Reshaping a minibinder for an Alkalibacterium Ig-like protein

The target is a bacterial Ig-like domain-containing protein from Alkalibacterium, possibly just one domain of it.

Target sequence: MIRPILFFMTVMLLSGCSAMSEEPVPHNMISDEDVVEETIIFSFTDTNRFNKTDLDLGIPKLQLMNGTFRELNTDFSLKVEYYDDGWQEIDTIDYYVKNYPYSLQREENLTYSLFTDHFDQPLASGRYRITLDYALLNERDDQEEDYTIGAVFWLNN

Starting minibinder: MKAEIIIEDEDGEVVQEIWRYFKSEAAARRFALNAGKYILNADGDYDLDDLELRFDGDEVTVRPKAN

Every structure and every effect on binding here is a model's educated guess, computed rather than measured.

The first step is F31->T, in the binder's first helix, where the phenylalanine rests against the target's I40. By the model's reckoning, the variant is a much weaker binder than the parent sequence. It has no reliable placement on the target, perhaps because threonine is too short to cover the hydrophobic patch the ring reaches. F31 stays.

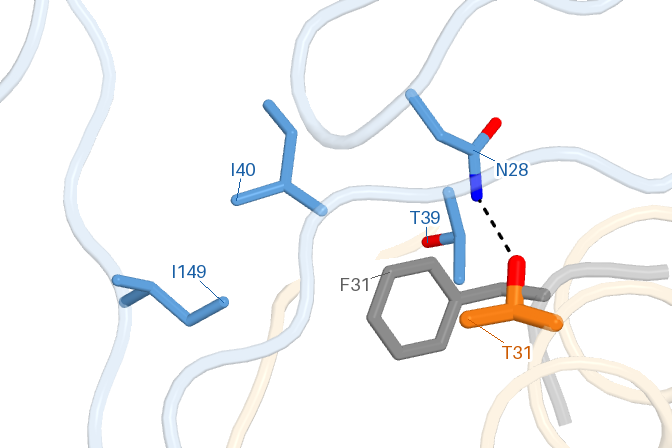
F31->T near the target's T39, I40 and I149, with the old side chain gray, the new one orange and target residues blue. These views use one predicted model apiece and draw its polar contacts as dashes; the text counts only contacts that most of the models share.

Next is A35->Q/Y38->V, in the same helix. A35 only grazes the target's T39 and I41, while Y38 lies against its I41 and M65. Once these changes are made, the predicted interaction is badly undermined, and the model cannot settle on a pose. Crowding by glutamine or loss of the ring could be responsible, but the pair cannot be separated. Both are dropped.

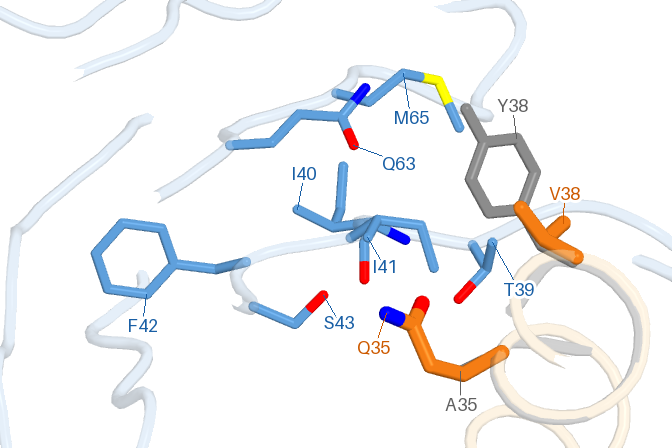
A35->Q/Y38->V laid onto the earlier pose, near the target's T39, I41 and M65.

W19->D alters the binder's second strand. The tryptophan covers the target's R129, T131, T148 and G150, and its backbone hydrogen-bonds to G150. For the complex, this is predicted to be a strongly affinity-reducing change. No convincing pose remains. This version of the binder may rely on the broad ring to seat its strand, and a small charged group seems a poor substitute, even near an arginine. W19 stays.

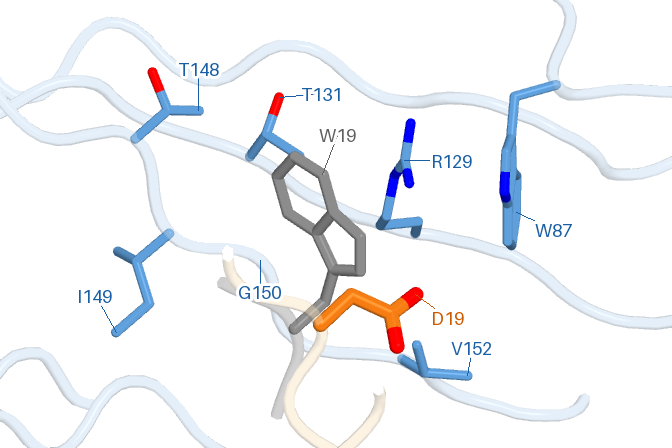
W19->D laid onto the earlier pose, near the target's R129, T131, T148 and G150.

V15->I comes earlier in that strand, where valine makes a backbone hydrogen bond with the target's N48. The predicted call is that it enhances binding. Isoleucine makes the same bond and adds no new contact, so the contacts do not explain the gain. I15 joins the parent sequence.

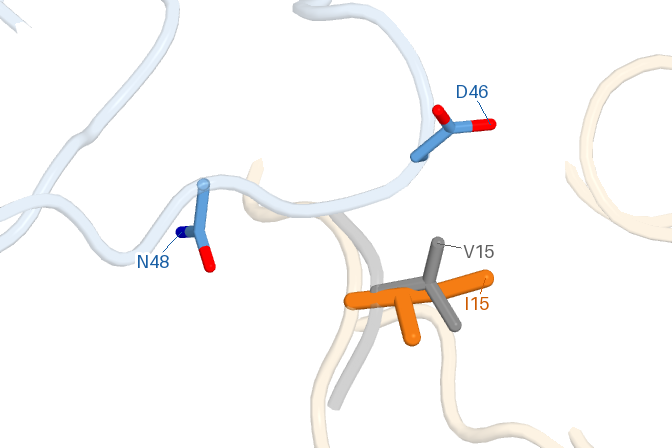
V15->I beside the target's D46 and N48.

Back in the helix, N34->L replaces an asparagine that now touches the target's V36 and E38 and hydrogen-bonds to the E38 backbone. My guess, from the prediction, is that it weakens binding. Leucine leans on the target's T39 instead, the pose shifts, and the binder's R20 loses the target's Y134 and Y147. This position probably suits a polar group that can bond to the exposed backbone. N34 stays.

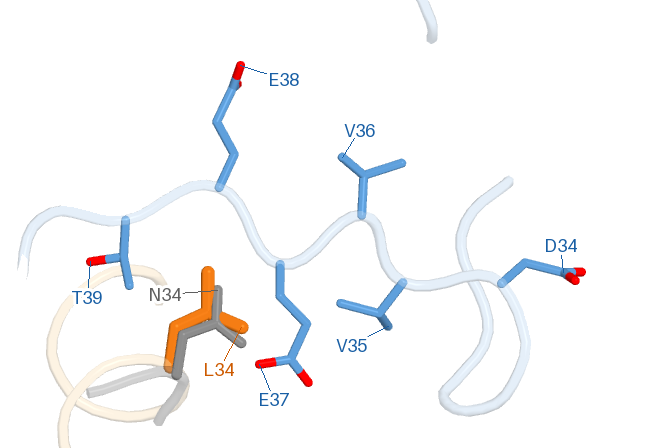
N34->L beside the target's V36, E38 and T39.

I18->F enlarges a strand residue that sits against the target's I149. The model estimates that it diminishes binding. The ring meets the target's S43 and A151 instead, and the binder moves, costing its N34 the hydrogen bond to the target's E38. The extra bulk probably fits this spot less well, so I18 stays.

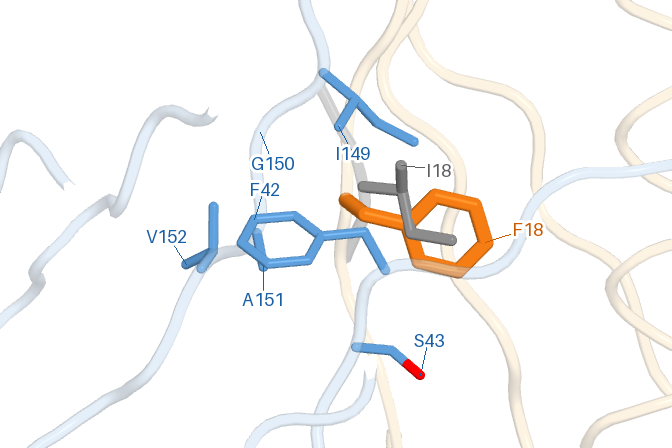
I18->F among the target's S43, I149 and A151.

V60->I is in the binder's fourth strand, where valine has no lasting contact with the target. The variant comes out as a weaker binder than the parent sequence in the model. Isoleucine makes no steady contact either, so any explanation, such as strain within the binder, is speculation. V60 stays.

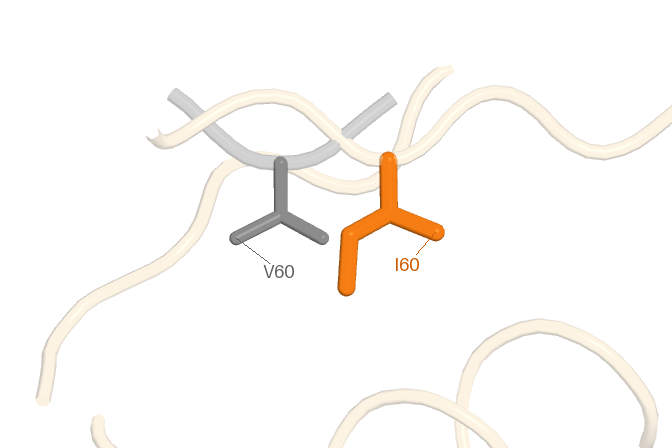
V60->I, with no target residue close enough to draw.

W19->F changes the strand residue now lying on the target's T148 and G150. With it in place, the interaction is predicted to suffer. Phenylalanine keeps the backbone bond to G150 and touches the target's R129, but the pose shifts and the binder's R20 loses its hydrogen bond to the target's Y134. The smaller ring may seat the strand less well among its present neighbors. W19 stays.

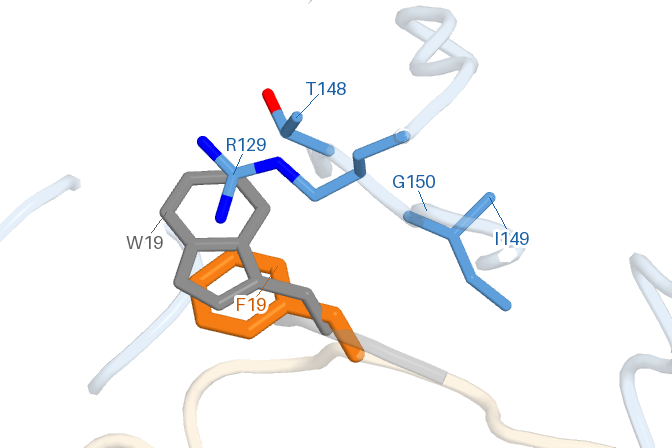
W19->F beside the target's R129, T148 and G150.

I15->V/W19->I changes two strand residues whose backbones bond to the target's N48 and G150, respectively. The pair is computed to be sharply affinity-reducing, leaving no dependable pose. The variant differs from the starting design, which does have a pose, only at position 19, so isoleucine seems unable to stand in for tryptophan in this setting. Neither change is kept.

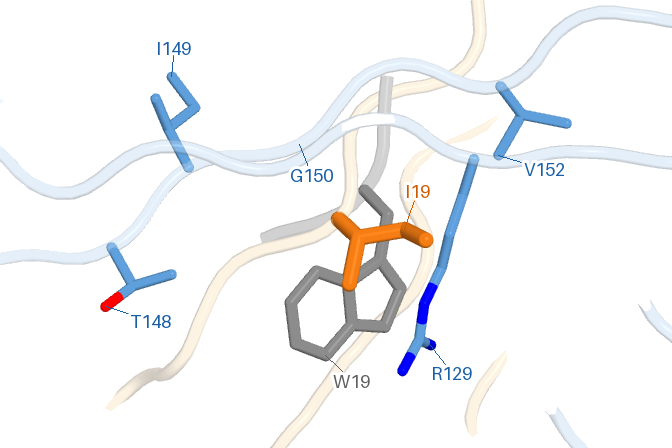
W19->I near the target's R129, T148 and G150.

F31->Y adds a hydroxyl to a helix ring that by now only brushes the target's T39, I40 and I149. Here the prediction calls for enhanced binding. Tyrosine presses against I40 and hydrogen-bonds to its backbone. The pose adjusts, and the binder's Y38 gains a hydrogen bond to the target's Q63 while its N34 loses the one to E38. The likely benefit is a ring long enough to reach the target, with a polar tip to anchor it. Y31 is carried forward.

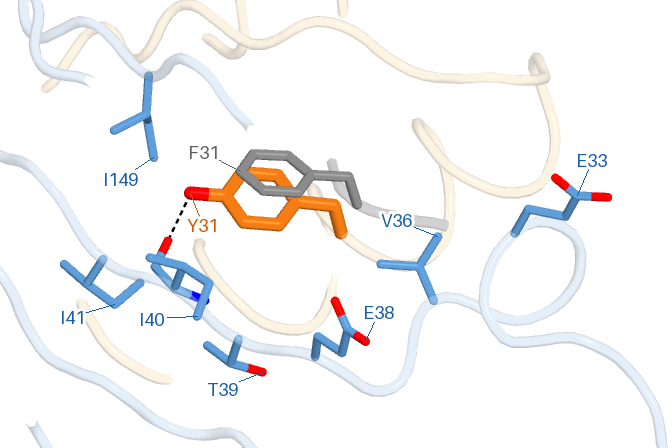
F31->Y beside the target's T39, I40 and I149.

Q16->M replaces a strand glutamine that lies against the target's S43 and F44 and hydrogen-bonds to the F44 backbone. Going by the model, I expect it to weaken binding greatly. Methionine runs along the target's F44, T45, D46 and T47 but cannot make that bond. The binder's R20 and Y21 pick up the target's I30, yet this apparently does not make up for the missing amide. Q16 stays.

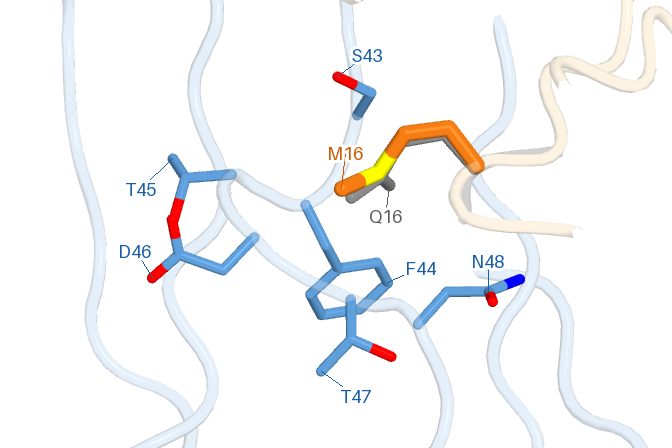
Q16->M along the target's S43, F44, T45, D46 and T47.

I39->A shortens a helix residue that rests on the target's I41. The model estimates a large drop in binding. Alanine no longer holds any contact with the target, and the binder's Y31 trades packing on the target's I40 for T39. The isoleucine pair is probably an important hydrophobic support for the helix. I39 stays.

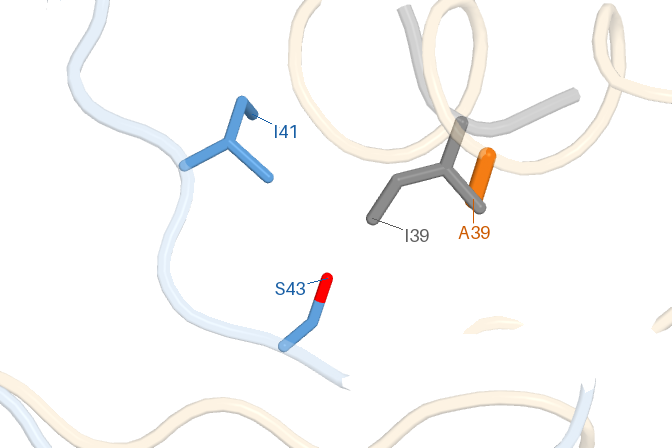
I39->A near the target's I41 and S43.

R30->Q removes a positive charge from a helix position touching the target's V35. As the model sees it, this variant is a stronger binder than the parent sequence. Glutamine still touches V35. The binder's R20 and F22 now lie against the target's I30, and its Y21 pairs backbones with that residue, though Y31 loses its packing on the target's I40. The shorter side chain may help the I30 loop close in, but similar contacts appear with Q16->M, so they are no guarantee. Q30 is carried forward.

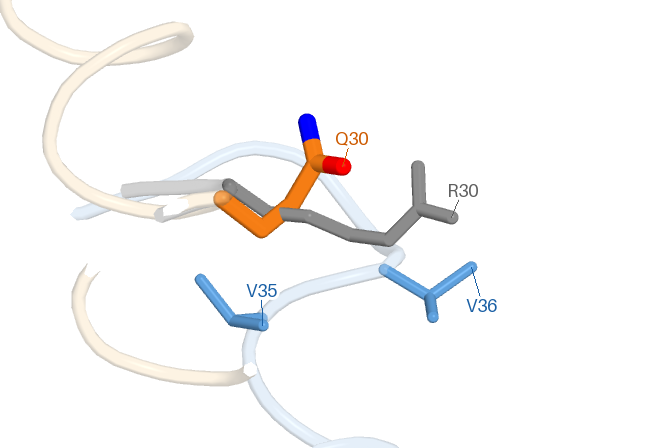
R30->Q beside the target's V35 and V36.

Y38->H changes the helix ring that covers the target's I41 and M65 and hydrogen-bonds to its Q63. After the change, the modelled interaction is about as well preserved as in the parent sequence. Histidine keeps the packing without the hydrogen bond, and the binder's A35 settles onto I41. Covering the patch seems to matter more than the bond. With nothing gained, Y38 stays.

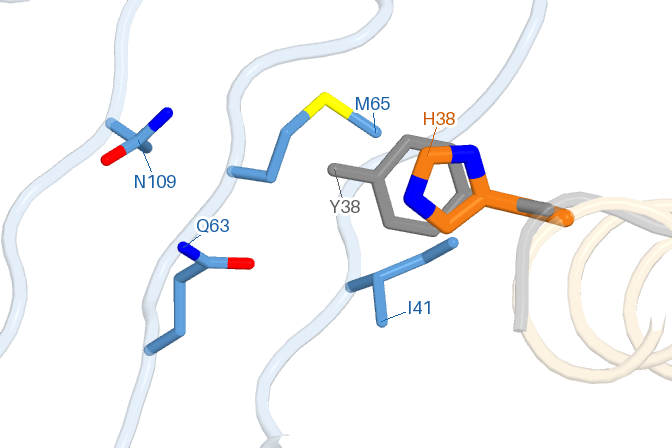
Y38->H beside the target's I41, Q63 and M65.

W19->F/R20->N changes neighbors in the strand. W19 now touches the target's W87, R129 and G150, while R20 lies on its I30 and I149 and hydrogen-bonds to Y134. Together they are predicted to be affinity-enhancing. F19 keeps R129 and the G150 backbone bond, and N20 keeps only I149. The binder's Y21 gains the target's T148, and its K2 forms a salt bridge with the target's E23, despite coming near the like-charged R129. Smaller side chains may let the strand settle differently. W19->F alone fared worse in an earlier parent and R20->N is untested alone, so the credit belongs to the pair. Both are carried forward.

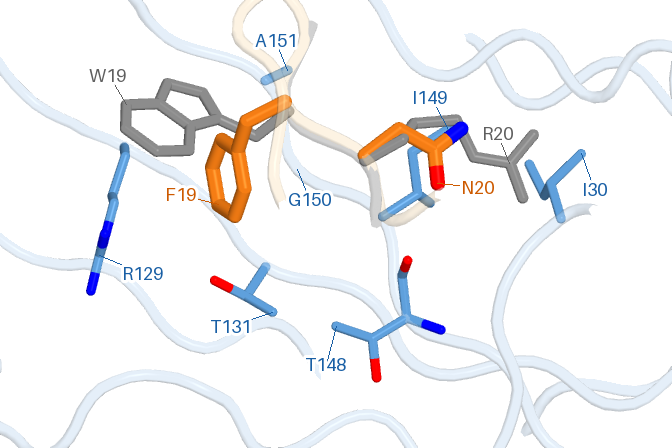
W19->F/R20->N among the target's I30, R129, I149 and G150.

E17->W replaces a strand glutamate that hydrogen-bonds to the target's N48 and W154, forms a salt bridge with R49, and both touches and pairs backbones with V152. The predicted call is no real effect on binding. Tryptophan keeps the backbone bond and lies against the target's R127, V152 and W154. Its broad surface plausibly offsets the lost polar contacts. E17 stays.

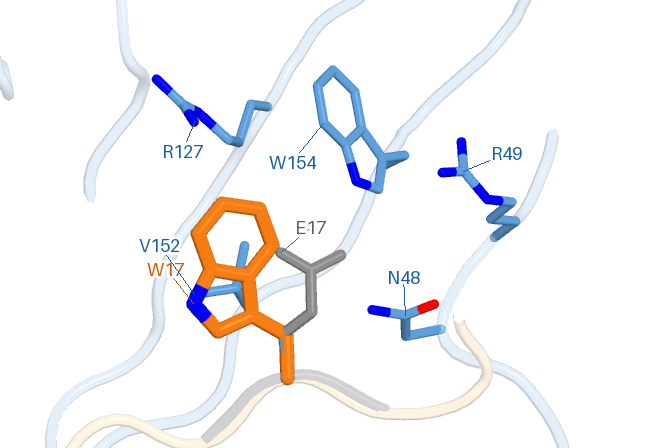
E17->W among the target's N48, R49, R127, V152 and W154.

F22->S removes a strand ring that rests on the target's I30. My reading of the model is that binding is essentially unchanged. Serine only skims the target's M29 and I30. The binder's I18 and N20 leave the target's I149, while I18 and F19 gain its A151, a rearrangement that may compensate. F22 stays.

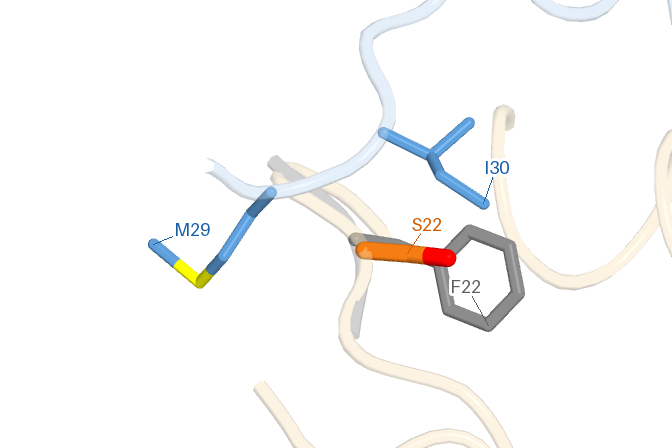
F22->S beside the target's M29 and I30.

F19->T replaces the strand ring that lies on the target's R129 and G150. The model estimates little change in binding. Threonine keeps both contacts and the backbone bond to G150, although the binder's E17 loses its links to the target's N48 and R49. A ring is evidently dispensable in this parent, perhaps because the contacts gained along the target's I30 loop now help hold the strand. F19 stays.

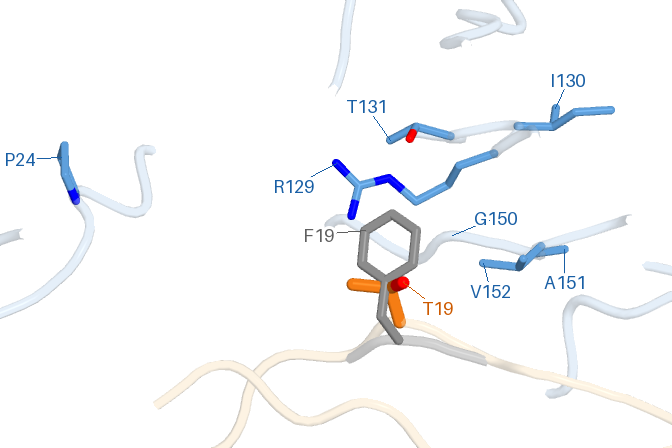
F19->T beside the target's R129, G150 and V152.

A27->Y enlarges a helix residue whose backbone hydrogen-bonds to the target's D32. By the model's estimate, the variant is a far weaker binder than the parent sequence. Tyrosine finds no steady contact, and the binder also loses its K2 salt bridge to the target's E23 and its Y21 contact with the target's P26. The bulky ring probably disrupts a close approach to this stretch of the target. A27 stays.

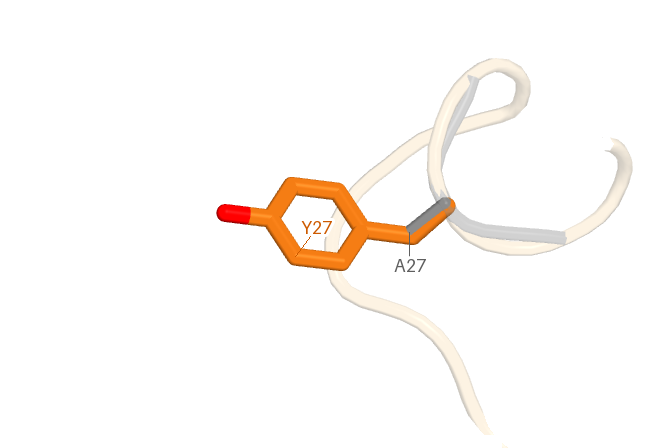
A27->Y with the old binder laid onto the new pose and no target residue close enough to draw.

The best design carries V15->I/W19->F/R20->N/R30->Q/F31->Y. It is predicted to bind far better than the starting design, and the model is confident in its interface.

Final minibinder: MKAEIIIEDEDGEVIQEIFNYFKSEAAARQYALNAGKYILNADGDYDLDDLELRFDGDEVTVRPKAN

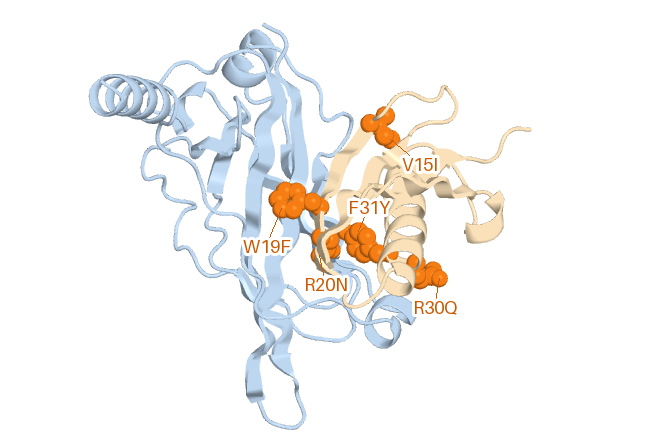
The final complex, with the target pale blue, the binder pale orange and the changed side chains as orange spheres.

For this target, the predictions favor a binder strand held by backbone hydrogen bonds, from positions 15, 17 and 19 to the target's N48, V152 and G150, and from position 21 to its I30. Along that strand they favor isoleucine at 15 and 18, and a glutamine at 16 that can bond to the target's F44 backbone. Position 17 accepts glutamate or tryptophan, and 22 needs no ring. Position 19 depends on its setting: tryptophan does best early, but phenylalanine paired with N20 does better later, and threonine then serves about as well.

On the binder's helix, the predictions favor a small residue at 27 by the target's D32, glutamine over arginine at 30, a tyrosine at 31 that reaches the target's I40 backbone, and a polar asparagine at 34. The target's I41 and M65 patch suits a ring at 38, with isoleucine at 39 also covering I41. The changes to avoid are swapping the amides at 16 or 34 for hydrophobic groups, shrinking 31 or 39, adding bulk at 18, 27 or 60, and, at least in the early setting, putting aspartate or isoleucine at 19.